Biochemist: The target is a GST N-terminal domain-containing protein from a BD1-7 clade bacterium: MTAIRWFLAIVLKTLNFLTLPKPVQRTEEEKKAISAALANHSLYHLPGCPFCLKVRRQTHRLQLPIEERDIKANQVFLDELVQGGGRRMVPCLRIDEPNGETRWMYESGDIIAYLQQRFEPTS
The starting antibody Fv is: VH: EVQLLESGGGLVQPGGSLRLSCAASGFTLSDYTMTWVRQAPGKGLEWVSSIRYPDDSTYYADSVKGRFTISRDNSKNTLYLQMNSLRAEDTAVYYCAKGKRGSTSPAQLPLWGRGTLVTVSS VL: DIQMTQSPSSLSASVGDRVTITCRASQSDFMDVNWYQQKPGKAPKLLIYAVDNLQSGVPSRFSGSGSGTDFTLTISSLQPEDFATYYCQQEYHHIITFGQGTKLEIK

Predicted structure:
Amino acid sequence: MTAIRWFLAIVLKTLNFLTLPKPVQRTEEEKKAISAALANHSLYHLPGCPFCLKVRRQTHRLQLPIEERDIKANQVFLDELVQGGGRRMVPCLRIDEPNGETRWMYESGDIIAYLQQRFEPTS
Amino acid sequence: EVQLLESGGGLVQPGGSLRLSCAASGFTLSDYTMTWVRQAPGKGLEWVSSIRYPDDSTYYADSVKGRFTISRDNSKNTLYLQMNSLRAEDTAVYYCAKGKRGSTSPAQLPLWGRGTLVTVSS
Amino acid sequence: DIQMTQSPSSLSASVGDRVTITCRASQSDFMDVNWYQQKPGKAPKLLIYAVDNLQSGVPSRFSGSGSGTDFTLTISSLQPEDFATYYCQQEYHHIITFGQGTKLEIK
């Protein structure tokens, strides 16, 4: 029992590590600009959520420093997500617009498309 | 004064067509998921169709799939429901409803129009 | 598609009563449920979203609860303006389903 759970944890950890996409190349100037552009973004997620993993693997590949808000670890994050976005569902990308409006983007596919459109290297 | 106003309902024969309109005022319609819900006389609420913020993906109830088309015209701030091959069971009051501000989720319907009656009868 | 079954279909109650309306989903483990009130000749009005969150402007006598497949709308002290039809609603994979409604009448 314990040996089986230990073995499964090692297998899952190894598979995730071995399948991580290679990060794109970025200069330090690009990294600073991206960090500034993402300062008003937050990703609401759960560690074990497959759709959240899809998004987080893309932020890893694109080297996007988005604040992550674990809704299981902090009730305040869950409350923000439900009251602001209207739904207890992850992943969700929160964007605080300069005009004071907040956007709540649900669906991993939409989040990935948004991040790729803005941050995919041009070459 | 955030409002939705449906129009275009009326009496139509089976097999006929109608286009319903839902005029939005006080907000930009393209920034919201928009939904059509109908209610047959004396019956409950039935979801018909949604058009999704931000990508305009469209979704339909099985009962209307292939016959109805949801769309919107951002220049007129208006949502549409094109209804073709109408049947007696499509007789209902049709409501348009607005999704939650700033959210891409289609789950909540916090604002509804007054409805427009469609009657399909010989 | 997921079916939403409300209970009871109709209910008579007096002003001041505590009223409970239930909604059962045919399946789904992690479902949010919304509740609507509809008065005759009027459009529905959202009361409760995401199981237990009160919509802005809705009196605090309304509350929601539930998990899994079983969900409840409660009115703690019935007022004359609460006589209406109540609907539960869920969304799953972009498909929206309403319960059949519960008509609440004055005794």
Where do they meet?

Structural biologist: Mainly at the target's G84–G86 stretch, R87 and R88, and the strand from E101 to Y106. Target residues have no prefix, H: and L: mark the heavy and light chains, and numbering is sequential along each. Nothing here has been made or measured; all structures and binding effects are predictions.

Biochemist: With the starting Fv as the reference, what do H:R52I, H:S105H and H:A107W do?

Structural biologist: This candidate is computed to be strongly unfavorable. In the reference, H:R52 forms a salt bridge with D110, while CDR-H3's small H:S105 and H:A107 rest against R87. Rings may crowd that spot, but the variant cannot be placed reliably.

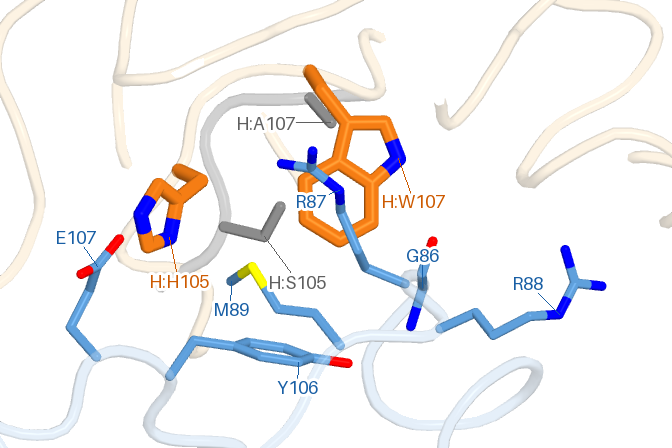
H:S105H and H:A107W overlaid on the reference pose near R87 and Y106, with old side chains gray, new ones orange and target residues blue. In every panel, a dashed line is a polar contact in that particular model; the description keeps to bonds found in a majority of the models.

Biochemist: And H:S103N with H:Q108D, both in CDR-H3?

Structural biologist: The pair is computed to be highly unfavorable. The original residues hydrogen-bond to the backbones of G85 and G86, respectively. With no dependable model of the new complex, neither edit can be singled out.

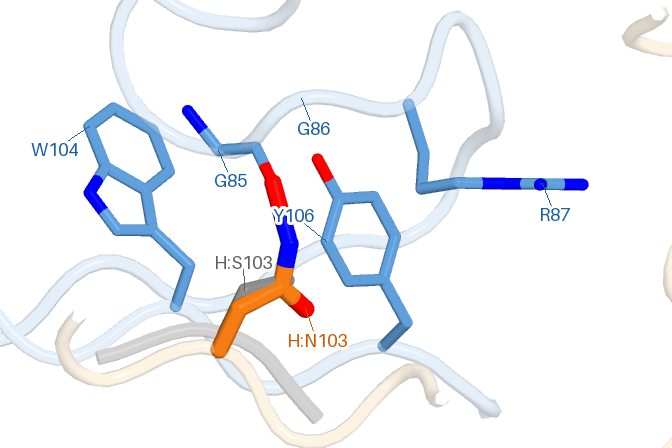
H:S103N near G85, G86 and W104.

Biochemist: What about H:S103L alone?

Structural biologist: It is computed to be strongly unfavorable, again with an uncertain pose. Serine nestles against G85 and bonds to its backbone. Leucine has no hydroxyl and probably needs more room than this spot offers.

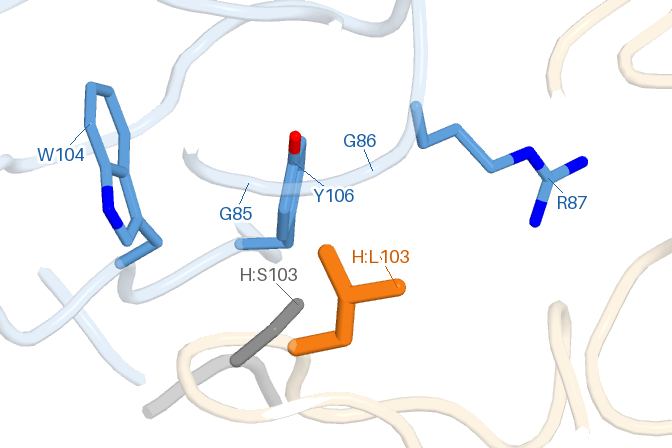
H:S103L overlaid on the reference pose near G85 and W104.

Biochemist: How does H:G102Y fare?

Structural biologist: It is computed to be favorable and becomes the reference. The backbone hydrogen bond with W104 survives, and the ring adds contact with E101 and T102, plausibly covering surface that glycine leaves bare. Elsewhere, L:H93 gains a hydrogen bond to E107, though H:R101 loses its salt bridge with E101.

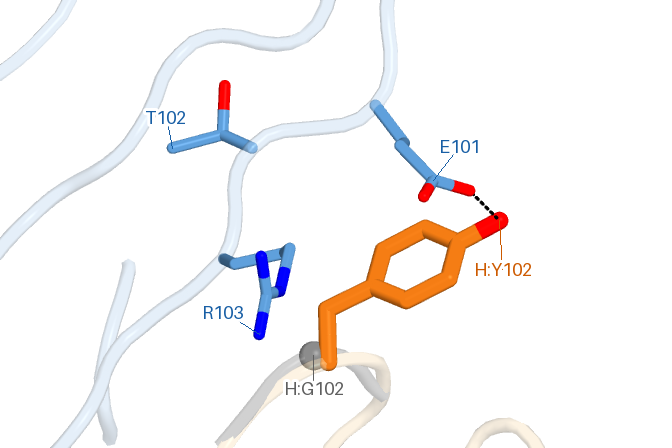
H:G102Y beside E101, T102 and R103.

Biochemist: Suppose we add H:P54R and H:S105N.

Structural biologist: That is computed to be very unfavorable, and no trustworthy pose emerges. H:P54, in CDR-H2, only grazes R103, so arginine might bring like charges together. Asparagine might also fit poorly where serine lies against R87 and Y106.

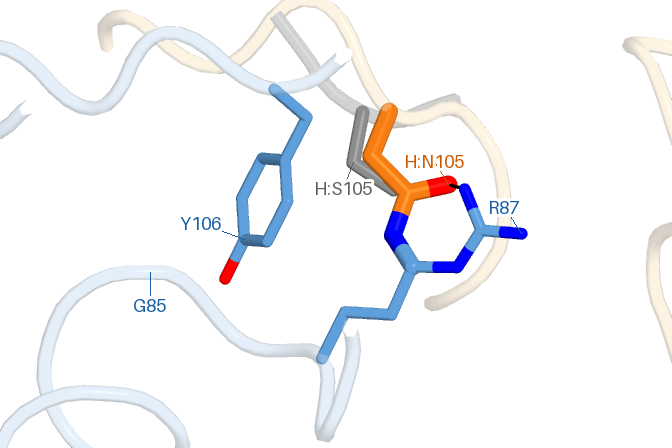
H:S105N near G85, R87 and Y106.

Biochemist: In the light chain, what of L:D52V and L:E91T?

Structural biologist: Together they are computed to be unfavorable. Valine gives up the salt bridge to R88; threonine still touches R87 but cannot pair with its charge. Losing both acidic partners seems to outweigh relieving the repulsion between L:E91 and E107.

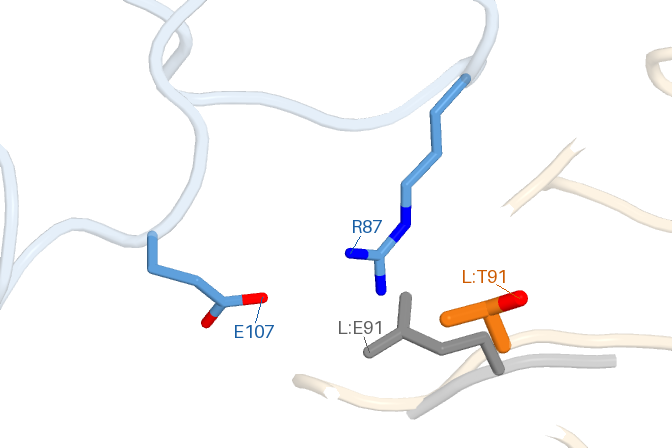
L:E91T beside R87 and E107.

Biochemist: How about H:Y102K with L:F30V?

Structural biologist: The result is computed to be strongly unfavorable. The ring against E101 and T102 is gone, while L:F30, in CDR-L1, has no consistent target contact to lose. The pose is too uncertain to explain so large an effect.

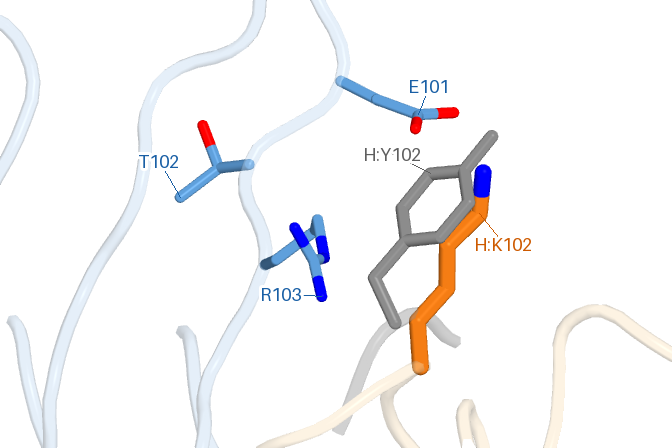
H:Y102K overlaid on the reference pose near E101, T102 and R103.

Biochemist: And H:Y102K with L:Y49W and L:A50V instead?

Structural biologist: This combination is computed to be unfavorable. Lysine keeps the W104 backbone bond and finds a salt bridge with E97. However, tryptophan at framework position L:49 loses tyrosine's hydrogen bond to Q83, and R88 loses its bonds to L:50 and L:D52. The cost may therefore lie in the light chain.

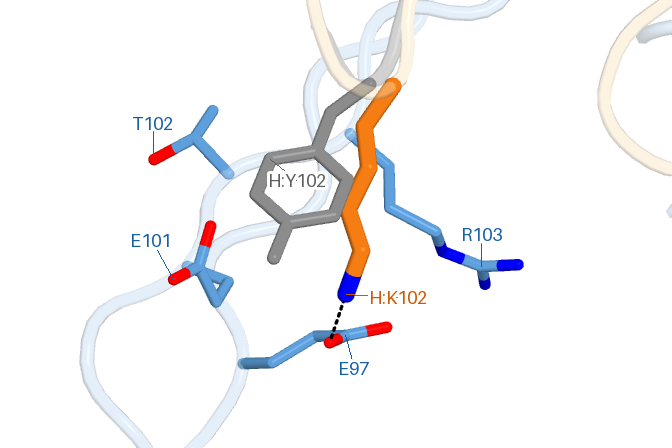
H:Y102K among E97, E101 and R103.

Biochemist: What happens with H:A107Q, L:Y49L and L:H93L?

Structural biologist: They are computed to be highly unfavorable. Glutamine still touches R87, but the leucines cannot replace the hydrogen bonds from L:Y49 to Q83 and L:H93 to E107. L:93 also leaves F51, and L:D32 loses its salt bridge with R87. These polar losses probably add up.

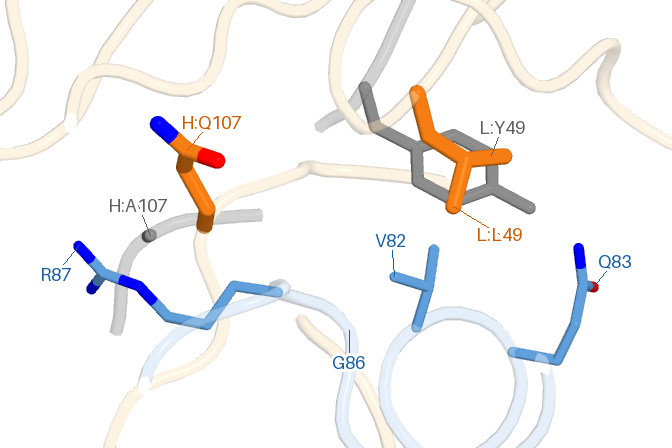
L:Y49L and H:A107Q near V82, Q83 and R87.

Biochemist: Consider H:K100Y, L:D32W and L:A50Q.

Structural biologist: That candidate is computed to be strongly unfavorable and has no reliable pose. In the reference, H:K100 bonds to the Q83 backbone, L:D32 pairs with R87, and L:A50 sits against V82. Removing charged partners and adding bulk could each hurt.

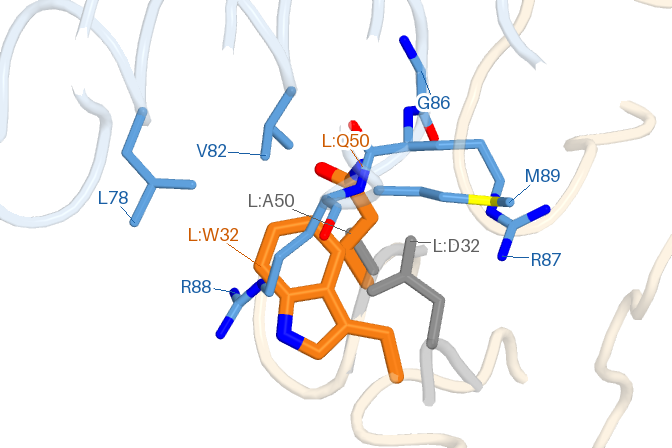
L:D32W and L:A50Q overlaid on the reference pose near V82, R87 and R88.

Biochemist: What about H:S103I with L:D52W?

Structural biologist: This pairing is computed to be very unfavorable. It removes both the hydroxyl that can bond to G85 and the acid facing R88. The pose is unresolved, though the result echoes that of leucine at H:103.

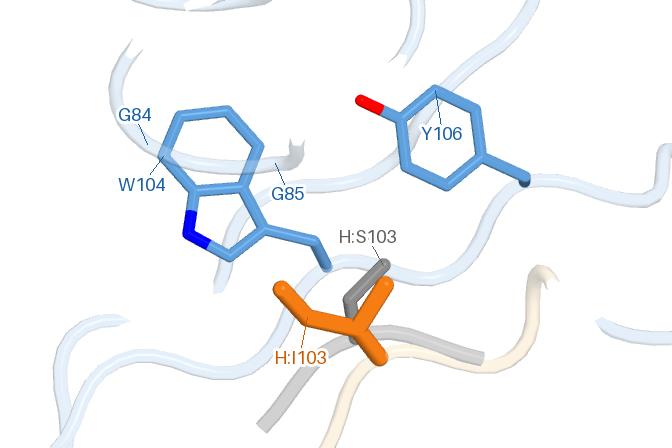
H:S103I near G84, G85 and W104.

Biochemist: And H:K100F with H:S105A?

Structural biologist: These edits are computed to be unfavorable. Alanine retains serine's contact with R87 and Y106. Phenylalanine lies along G85 and G86 but loses G84 and the bond to the Q83 backbone, suggesting that lysine's amine matters. The L:D32 salt bridge with R87 also disappears.

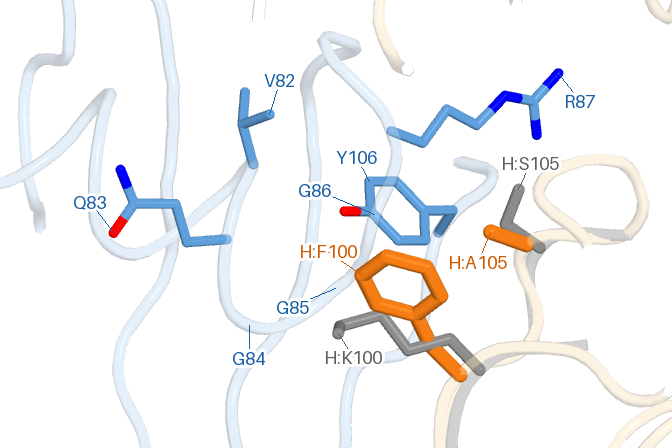
H:K100F and H:S105A near Q83–R87 and Y106.

Biochemist: Where do H:R52N, H:P54Y and H:Q108L lead?

Structural biologist: The trio is computed to be favorable and gives the new reference. Tyrosine settles against M105, a good hydrophobic partner for a ring, and H:R101 regains its salt bridge with E101. Asparagine abandons D110 and leucine drops the G86 hydrogen bond, so those bonds appear dispensable here. The credit cannot be divided among the edits.

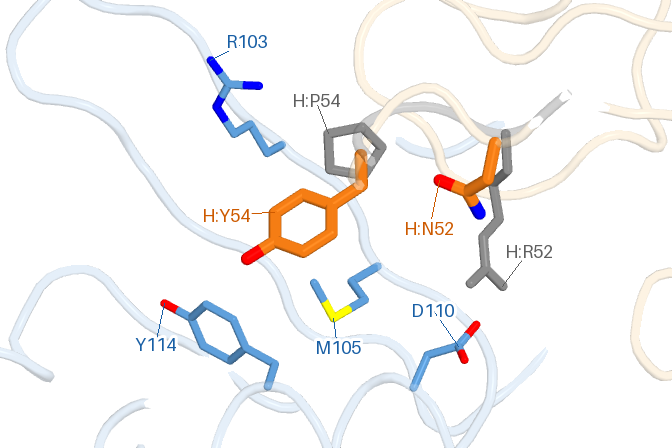
H:P54Y and H:R52N near R103, M105 and D110.

Biochemist: What do H:A107G and L:Y92F do?

Structural biologist: They too are computed to be favorable, and both join the reference. Glycine trades alanine's side-chain contact with R87 for a backbone hydrogen bond, although H:S105 and L:E91 lose bonds to that arginine. In CDR-L3, phenylalanine presses against F51, which tyrosine only brushes. Either change could drive the gain.

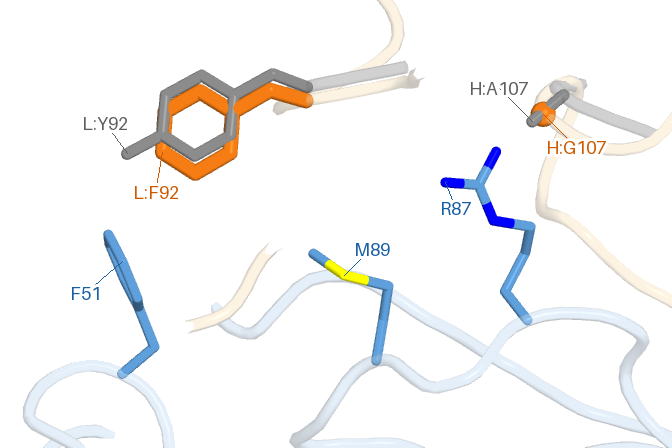
H:A107G and L:Y92F near F51, R87 and M89.

Biochemist: How do H:Y59W and H:S103G compare?

Structural biologist: They are computed to be strongly unfavorable. H:59 loses only a marginal contact with D110. Glycine at H:103 lets go of G85, and both neighbors, H:Y102 and H:T104, lose their backbone bonds with W104. Serine may thus help hold the loop against the strand.

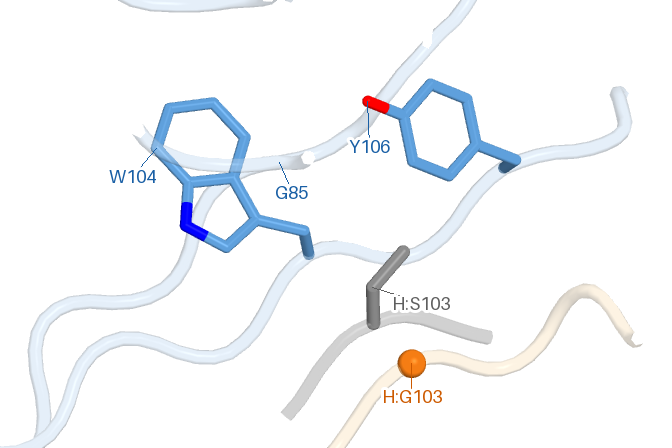
H:S103G near G85, W104 and Y106.

Biochemist: And L:A50Q by itself?

Structural biologist: This CDR-L2 edit is computed to be highly unfavorable. Alanine touches only V82; glutamine also reaches G86 and R87 and bonds to the G86 backbone. Yet H:G107 loses its bond to R87. The longer side chain may disturb that arrangement, though the contacts explain the penalty only partly.

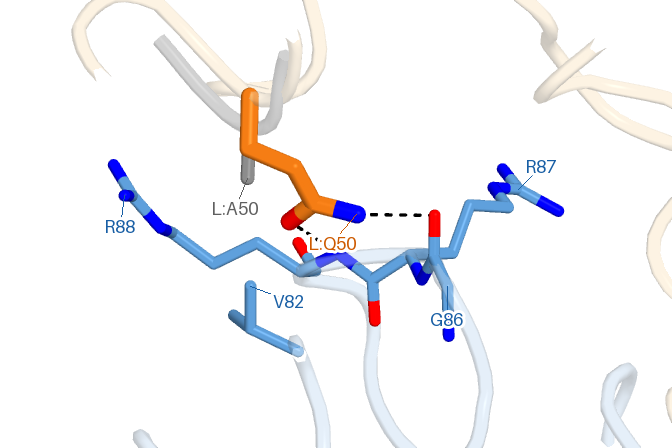
L:A50Q among V82, G86, R87 and R88.

Biochemist: Which design comes out best overall?

Structural biologist: The one carrying H:R52N, H:P54Y, H:G102Y, H:A107G, H:Q108L and L:Y92F. It is computed to be far more favorable than the start, with a confidently modelled interface: VH: EVQLLESGGGLVQPGGSLRLSCAASGFTLSDYTMTWVRQAPGKGLEWVSSINYYDDSTYYADSVKGRFTISRDNSKNTLYLQMNSLRAEDTAVYYCAKGKRYSTSPGLLPLWGRGTLVTVSS VL: DIQMTQSPSSLSASVGDRVTITCRASQSDFMDVNWYQQKPGKAPKLLIYAVDNLQSGVPSRFSGSGSGTDFTLTISSLQPEDFATYYCQQEFHHIITFGQGTKLEIK

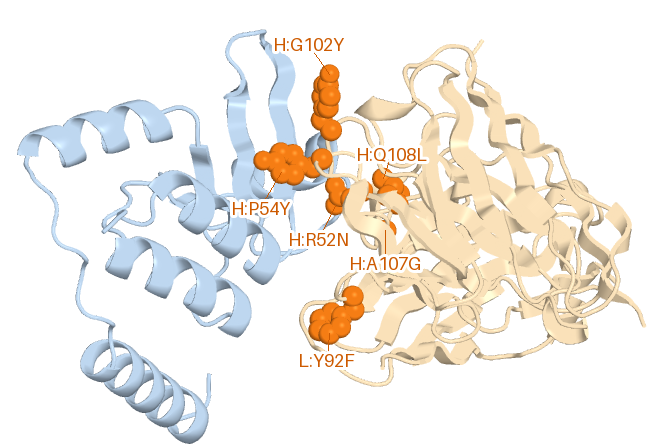
The final complex, with the target pale blue, the binder pale orange and the changed side chains as orange spheres.

Biochemist: So what does this target want from a binder?

Structural biologist: The predictions favor a CDR-H3 that meets the target's backbone: H:Y102 and H:T104 bonded to W104, a small hydroxyl at H:103 for G85, and lysine at H:100 for Q83. They favor acids at L:32 and L:52 facing R87 and R88, and hydrogen-bonding rings at L:49 and L:93 for Q83 and E107. Tyrosine at H:102 helps by itself; aromatics at H:54 and L:92, against M105 and F51, and glycine at H:107 are supported only in combination.

Keep L:50 small, and probably H:105 too. Avoid replacing H:S103, stripping the acids that face the arginines, or assuming that more contacts mean tighter predicted binding.